# Minibinder variants against a bacterial BrnT family toxin

Target, a BrnT family toxin: MDDGSFQWDGDKAARNVAVHGITFETARSVFRDPFALEWTDTREAYGEERYVILGMVENRLLYVVYTLRGEAIRIISARGAEPQERRRYHDDNA

Starting binder, 92 residues: GISPELRARLVEFMERLADAARRGDHARWYEIFEEMQRVVREEHPDKPDMKPINSSDEEVDEAGLEALRERGGAFSAADELRSAREVVRALQ

The predicted pose of the binder on its target:
């Protein structure tokens, strides 16, 4: 999928639904949370910087990994937040 | 902190900014970004306006700021969305 601002691999999106129950269409909305936290994903293998954004979508806190491809945001994976990540979100926004 | 009224306005602004960024409507994004900053100044008059984020690491002079204004304020959708969140972050 590629609409000029967001893109993703269709097979990865399908796997993400199978594993995490979260569509990349839903995950895209994480960028609408003005209180979202983000940081660089230092587990990156090589050559390409990856970022994490942690934000609320439809009353769920999502952990979304993305990279930049030109001017577009490429979504790599999306999952529900773990307890430590939920604490971080609320602590940093307190 | 952020008042409940300002918090609600920031959520509304972020939705409008995200929609403009998604469409690639950079001029509209910049108009909304400036409107958001005017609303923030009403509650926080001591906070200076923030410049849009430029992830290219280039320093931006007055000519570059005018170019960003014409283009909708940032180099990418990611920069536009980050710029909006940084306004909120600065209030906390």
């Amino acid at each position: 999928m590629d609409d000029g601002s967001f893109q993703w691999d269709g097979d990865k999106a399908a796997r993400n639904v199978a594993v995490h129950g979260i569509t990349f269409e839903t995950a895209r909305s994480v960028f609408r949370d003005p209180f979202a936290l983000e940081w660089t994903d230092t587990r990156e293998a090589y050559g390409e910087e990856r970022y994490v954004i942690l934000g609320m979508v439809e009353n769920r806190l999502l952990y979304v990994v993305y990279t930049l491809r030109g001017e577009a945001i490429r979504i790599i994976s999306a999952r529900g937040a773990e307890p430590q990540e939920r604490r971080r979100y609320h602590d940093d926004n307190a | 902190g952020i008042s409940p009224e300002l918090r609600a306005r920031l959520v509304e602004f972020m939705e409008r900014l995200a929609d403009a960024a998604r469409r690639g409507d950079h001029a509209r994004w910049y108009e909304i970004f400036e409107e958001m900053q005017r609303v923030v100044r009403e509650e926080h008059p001591d906070k200076p306006d923030m410049k849009p984020i430029n992830s290219s690491d280039e320093e931006v002079d007055e000519a570059g700021l005018e170019a960003l204004r014409e283009r909708g304020g940032a180099f990418s959708a990611a920069d536009e969305l980050r710029s909006a969140r940084e306004v909120v972050r600065a209030l906390q």

The site centred on target residues F31 to E38, where hydrophobic F31, P34 and F35 lay among charged neighbours such as R32 and E38. The starting binder covered this stretch with helices 1 and 4. Every binding outcome here comes from assessing a predicted complex, so neither structures nor outcomes were measured.

Each step was compared with the baseline, the best design up to that point. All mutations were in the binder.

## Step 1: L10F

L10F, in helix 1, was predicted to diminish binding. The leucine had only grazed target P34, and the phenylalanine variant could not be placed reliably on the target. The position may have had little room for a ring.

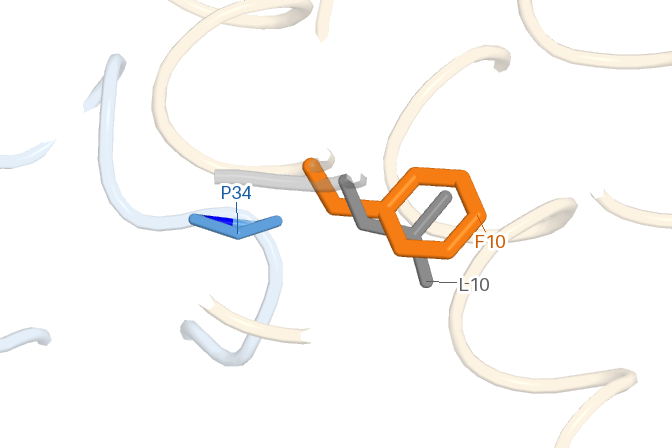
L10F near target P34, with the old side chain gray, the new one orange and target residues blue. Dashes in these pictures mark polar contacts in a single prediction; the discussion ignores those that don't recur across predictions.

## Step 2: R7V

R7V, also in helix 1, was predicted to be harmful. The arginine had rested against target F35, and the variant's binding mode was uncertain. A short, branched valine probably could not reach that ring.

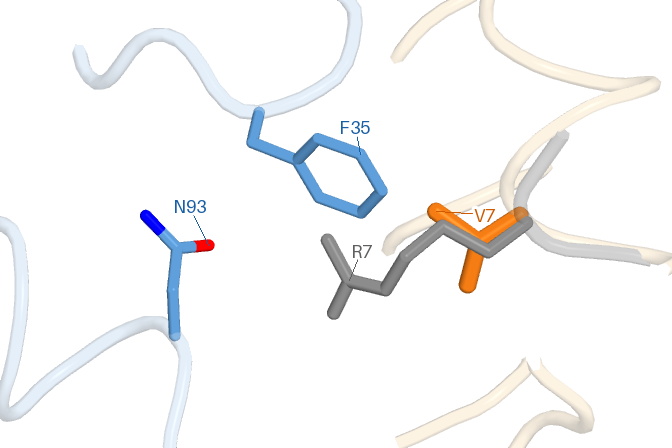
R7V overlaid on the baseline pose, with target F35 and N93.

## Step 3: R7Y and R71E

Together, R7Y and R71E were predicted to diminish binding. The first replaced the helix 1 arginine lying against target F35, while the second reversed a charge in helix 3 that had no consistent target partner. No dependable complex emerged, and neither mutation could be blamed alone.

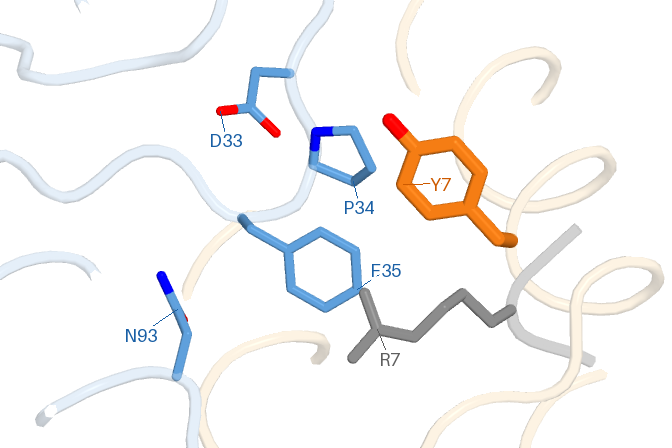
R7Y with target D33, P34, F35 and N93.

## Step 4: R16M and D19I

The helix 1 pair R16M and D19I was predicted to be harmful. Binder R16 had made no lasting target contact, but D19 had formed a salt bridge with target R32, which isoleucine cannot do. That loss was a plausible cause, although the variant's contacts were unresolved and R16M may have contributed.

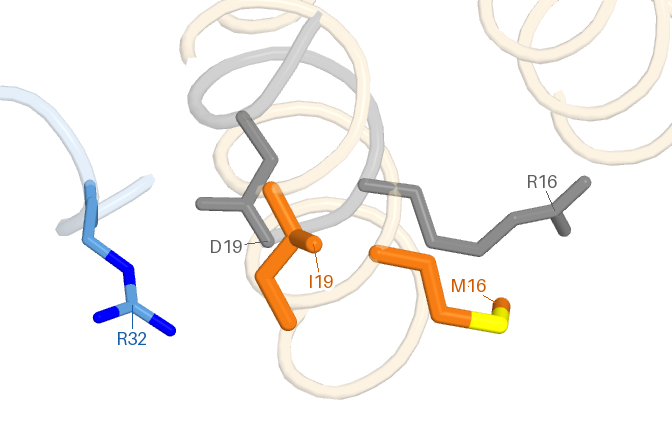
D19I and R16M with target R32.

## Step 5: R89Y

In helix 4, R89Y was predicted to diminish binding, so the starting design remained the baseline. The arginine had hydrogen-bonded to target N93. Tyrosine's rigid ring may have held its hydroxyl out of position for that bond, but the model was too uncertain to tell.

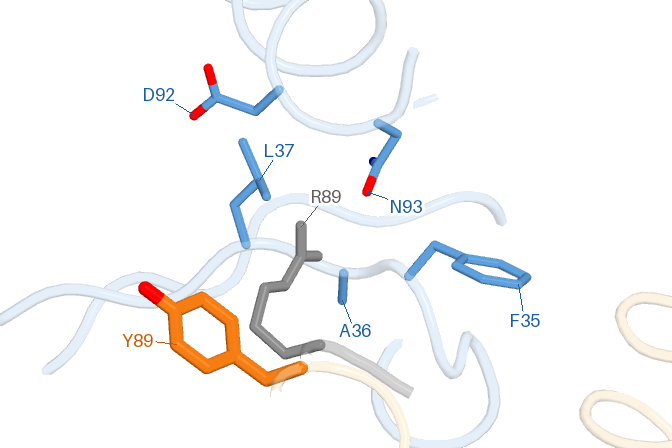
R89Y with target F35, A36, L37, D92 and N93.

## Step 6: A74S and L81F

A74S with L81F was predicted to boost binding, and both entered the baseline. Loop position 74 had no regular target contact before or after. In helix 4, L81 had touched target F31, whereas the larger F81 also reached F6 and I73, and binder A77 settled against target S5 and I73. Fuller hydrophobic packing could explain the gain, but this step did not separate it from an effect of serine on the loop.

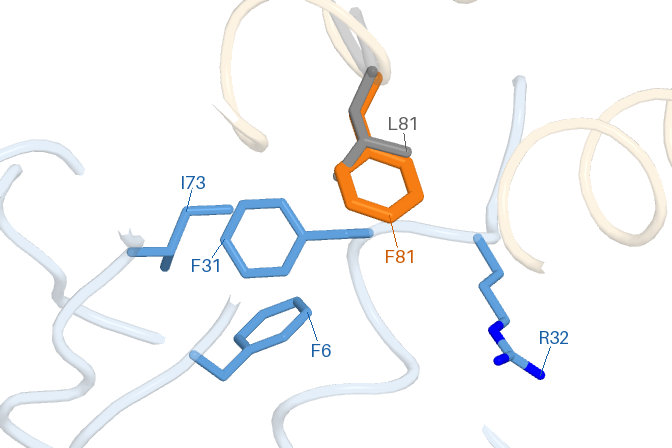
L81F with target F6, F31, R32 and I73.

## Step 7: L10H

L10H was predicted to diminish binding sharply, and gave no credible arrangement of the complex. The leucine's faint contact with target P34 did not explain so large an effect. Since phenylalanine had also fared poorly, leucine may have mattered for seating helix 1 within the binder.

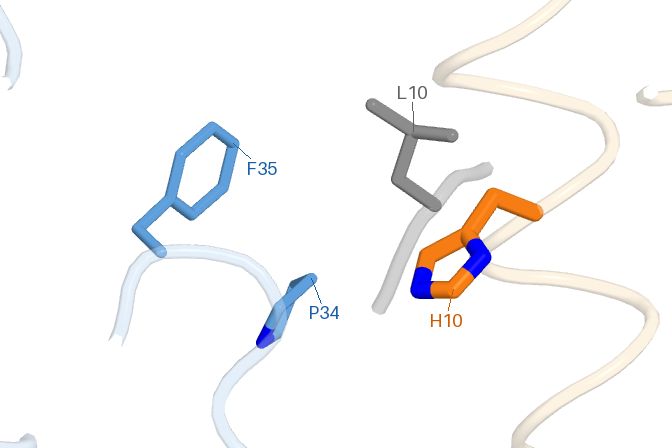
L10H overlaid on the baseline pose, with target P34 and F35.

## Step 8: F81I

F81I was predicted to be very harmful. The ring had nestled among target F6, F31 and I73, and with isoleucine the binder's placement became unclear. Isoleucine branches right beside the backbone, a shape that may have suited neither helix 4 nor this patch.

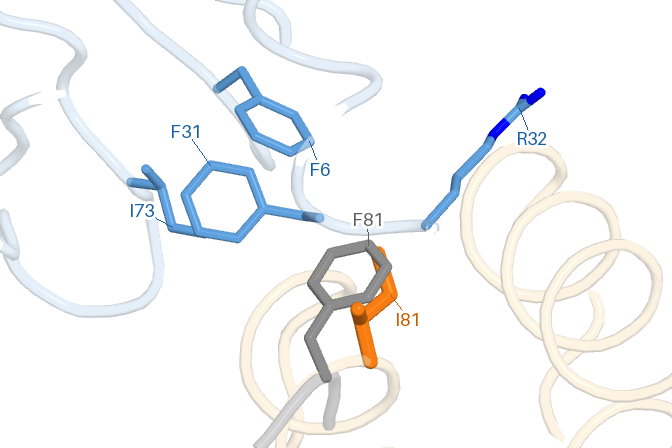
F81I with target F6, F31, R32 and I73.

## Step 9: F81M

At the same position, F81M was predicted to diminish binding, though less severely than isoleucine. Whether the flexible methionine still reached target F6, F31 and I73 could not be established. Hydrophobicity alone seemed insufficient here, and the baseline kept F81.

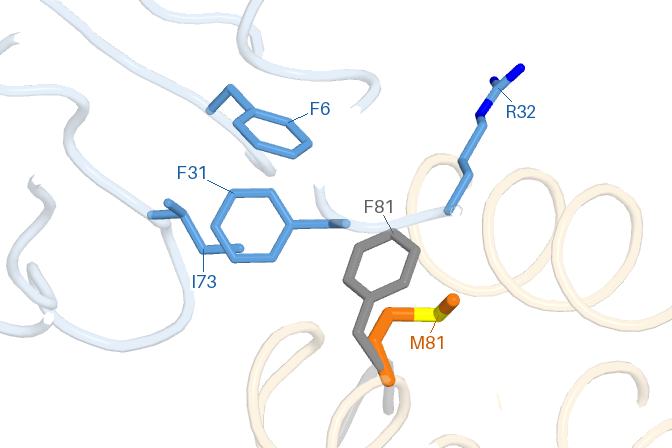
F81M with target F6, F31, R32 and I73.

## Step 10: E15D and R82V

Combining E15D and R82V was predicted to diminish binding greatly. In helix 1, E15 had paired with target R32. In helix 4, R82 had lain against target E38, forming a salt bridge with it and a hydrogen bond with target Y66. The variant yielded no trustworthy contacts, but aspartate has less reach and valine can make neither polar interaction, so both helices may have lost their hold.

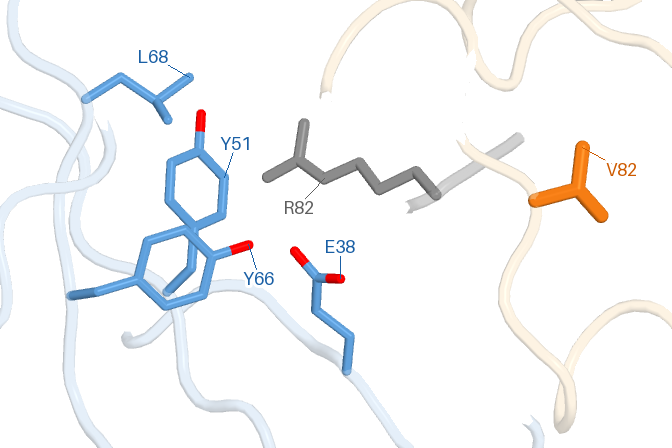
R82V overlaid on the baseline pose, with target E38, Y51, Y66 and L68.

## Step 11: A78F

A78F, in helix 4, was predicted to be harmless but brought no clear gain, and was not kept. Alanine had touched target I73, and phenylalanine added Y66 and L68. Elsewhere, binder R7 gained a hydrogen bond to the backbone of target N93 and binder L10 met target F35, while binder A77 lost its packing with target S5 and I73 and its backbone hydrogen bond with E71. These changes may have cancelled out.

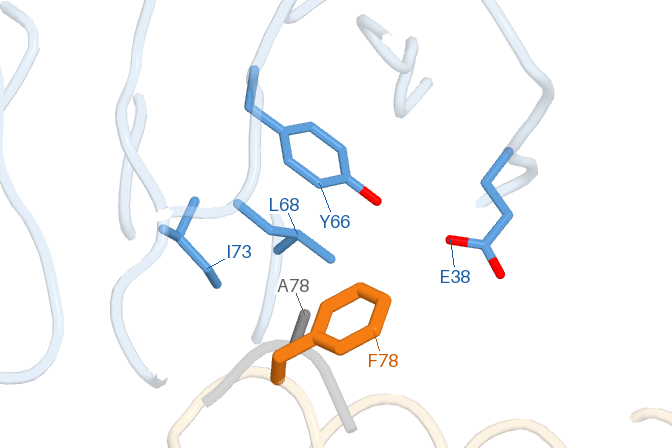
A78F with target E38, Y66, L68 and I73.

## Step 12: R7V and Q92H

R7V with Q92H was predicted to be very harmful. Binder R7 had leaned on target F35, and the C-terminal Q92 had hydrogen-bonded to target N93; their replacements could not be located with confidence. R7V alone had been unfavorable on an earlier baseline, so histidine may have added to the damage, but its share was unknown.

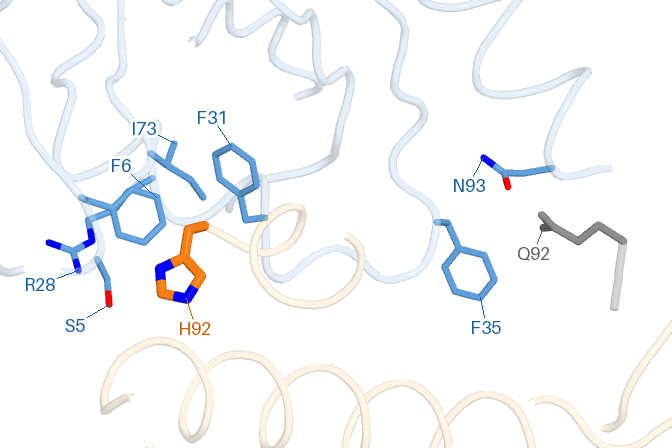
Q92H overlaid on the baseline pose, with target S5, F6, R28, F31, F35, I73 and N93.

## Step 13: M14Y and Q92N

M14Y and Q92N were jointly predicted to diminish binding strongly, leaving the complex poorly defined. M14, in helix 1, had fitted against target R32 and P34, where a rigid tyrosine might have been too bulky. Asparagine at 92 might also have been too short to keep the hydrogen bond with target N93.

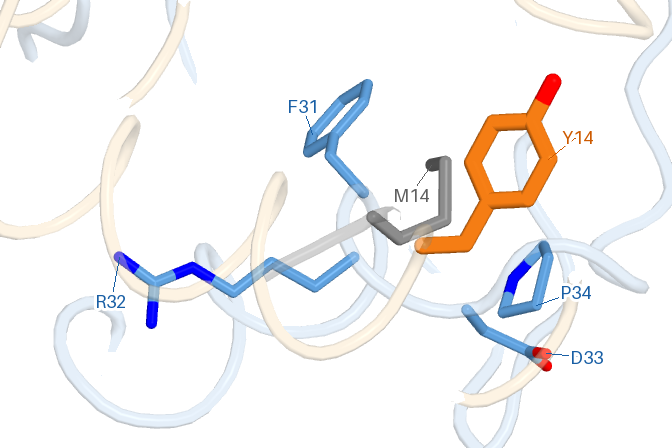
M14Y overlaid on the baseline pose, with target F31, R32, D33 and P34.

## Step 14: R22E

R22E, in helix 1, was predicted to boost binding greatly and joined the baseline. The arginine had held a positive charge close to target R32. Glutamate instead formed salt bridges with target R28 and R32, touched F6, and hydrogen-bonded through its backbone to S5. Binder R89 also gained a hydrogen bond to the backbone of target D92, while binder A77 left target I73. Turning repulsion into attraction most likely drove the gain.

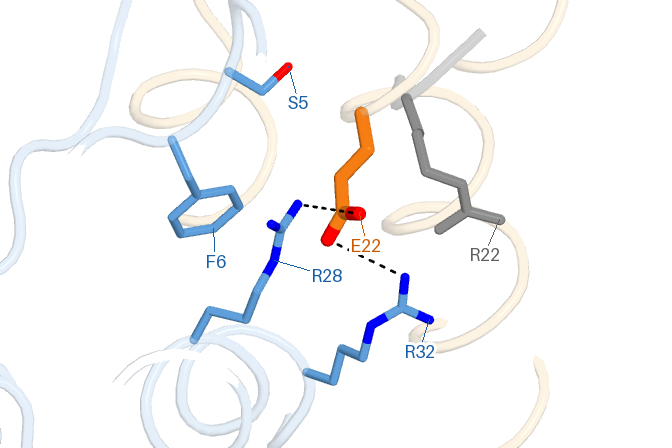
R22E with target S5, F6, R28 and R32.

## Step 15: E22S

E22S was predicted to be harmful, so E22 stayed. Serine preserved the backbone hydrogen bond to target S5 but lost the contact with F6 and the salt bridges to R28 and R32, while binder A77 returned to target I73. This suggested that glutamate contributed more than the mere removal of a positive charge.

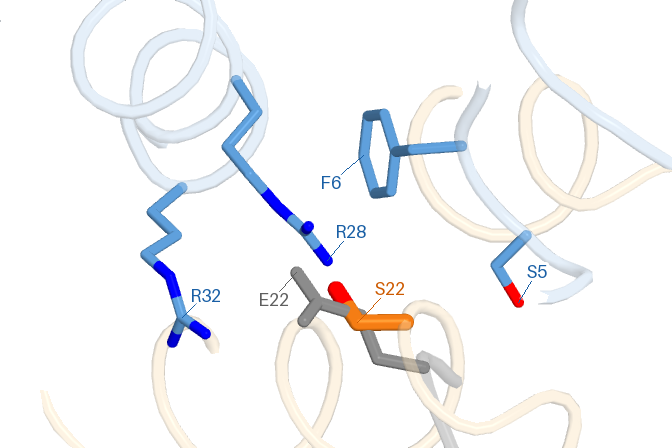
E22S with target S5, F6, R28 and R32.

## Step 16: L10G and E15Q

In helix 1, L10G plus E15Q was predicted to diminish binding steeply. L10 had only brushed target P34, whereas E15 had formed a salt bridge with target R32. Glycine could have loosened the helix and glutamine lacked the charge, but no reliable structure was available to distinguish these explanations.

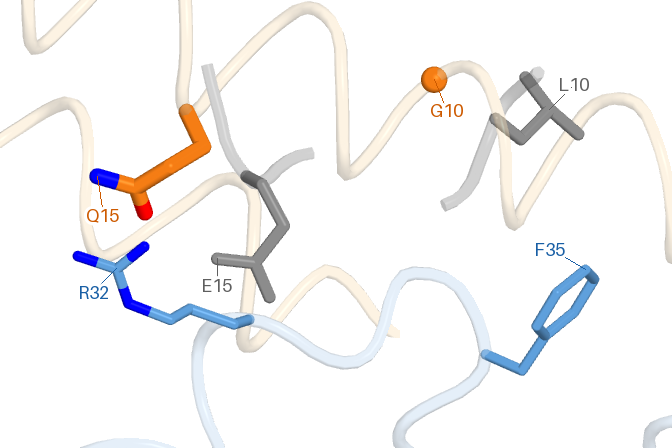
E15Q and L10G overlaid on the baseline pose, with target R32 and F35.

## Step 17: D57G and F81L

D57G with F81L was predicted to be helpful, and both were carried forward. Loop position 57 had no persistent target contact in either form. The restored L81 kept target F31 but gave up F6 and I73. Meanwhile, target E71 gained a salt bridge with binder R69, packing with S74 and a hydrogen bond with the backbone of F75. These contacts may have outweighed the lost ring, although neither mutation could be credited alone.

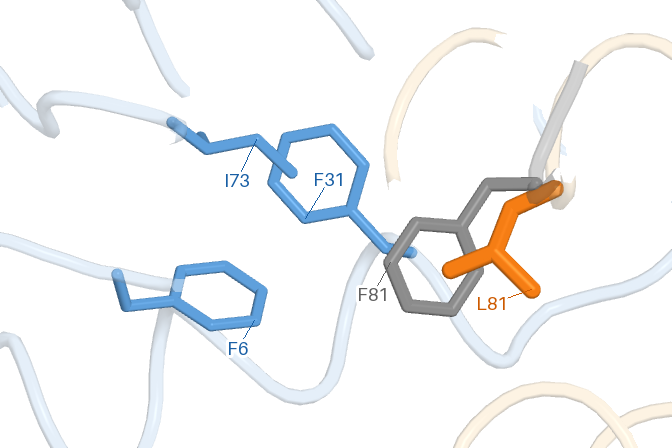
F81L with target F6, F31 and I73.

## Step 18: F75Y

The loop mutation F75Y was predicted to be harmless, leaving binding about level, and was not adopted. Both residues hydrogen-bonded to target E71 through their backbone, which probably made the added hydroxyl unimportant.

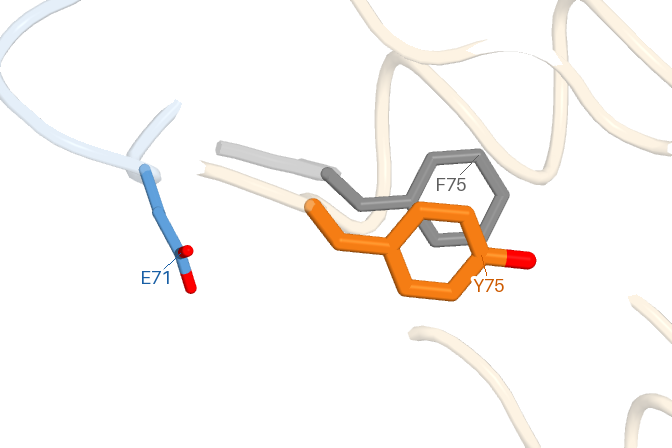
F75Y with target E71.

## Step 19: R85N

R85N, in helix 4, was predicted to be very harmful. The arginine had stretched along target P34 and A36, hydrogen-bonded to the backbone of F31 and formed a salt bridge with E38. The variant had no convincing bound position, presumably because a short, neutral asparagine could not span these partners.

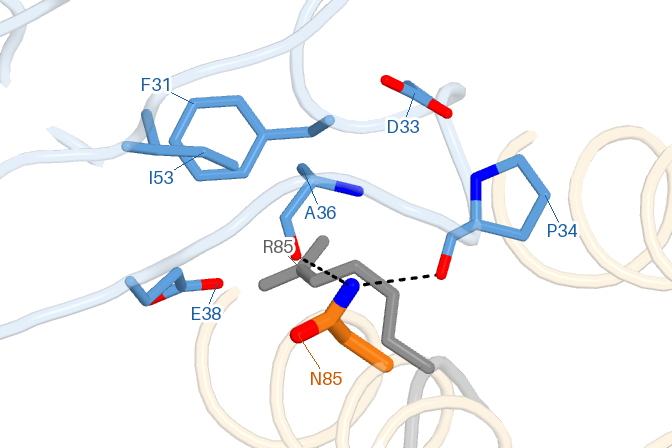
R85N with target F31, D33, P34, A36, E38 and I53.

## The resulting design

The best design came from step 17 and was predicted to bind far better than the start. It carried R22E, D57G and A74S, with position 81 back at leucine.

Final binder: GISPELRARLVEFMERLADAAERGDHARWYEIFEEMQRVVREEHPDKPDMKPINSSGEEVDEAGLEALRERGGSFSAADELRSAREVVRALQ

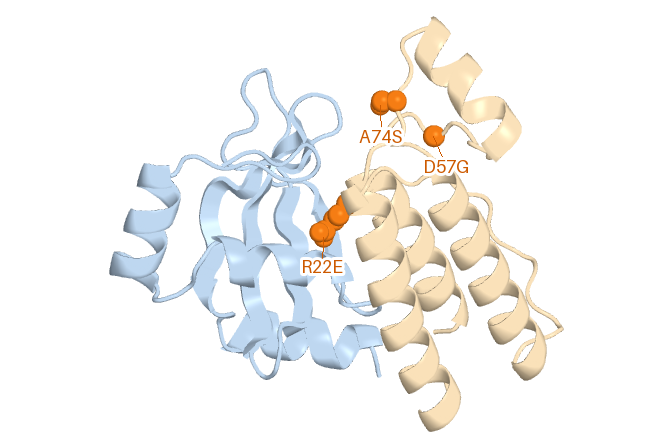
The final complex, with the target pale blue, the binder pale orange and side chains that differ from the start as orange spheres.

## What this target wants from a binder

The predictions favored complementary charges around a hydrophobic centre. On helix 1, that meant acidic E15, D19 and E22 facing target R32, with E22 also reaching R28; position 22 gave the clearest evidence. On helix 4, they favored long arginines: R85 and R82 toward target E38, and R89 toward target D92 and N93. Support for binder E15, D19 and R82, as for M14 and Q92, rested on paired mutations.

For packing, the predictions favored a long R7 against target F35, a flexible M14 against target P34, leucine at 10, and leucine or phenylalanine at 81 against target F31. Binder positions 75 and 78 accepted larger side chains without predicted benefit. They disfavored a positive or small neutral residue at 22, shorter replacements for the interface arginines, tyrosine at 89, rings at 10, and isoleucine or methionine at 81.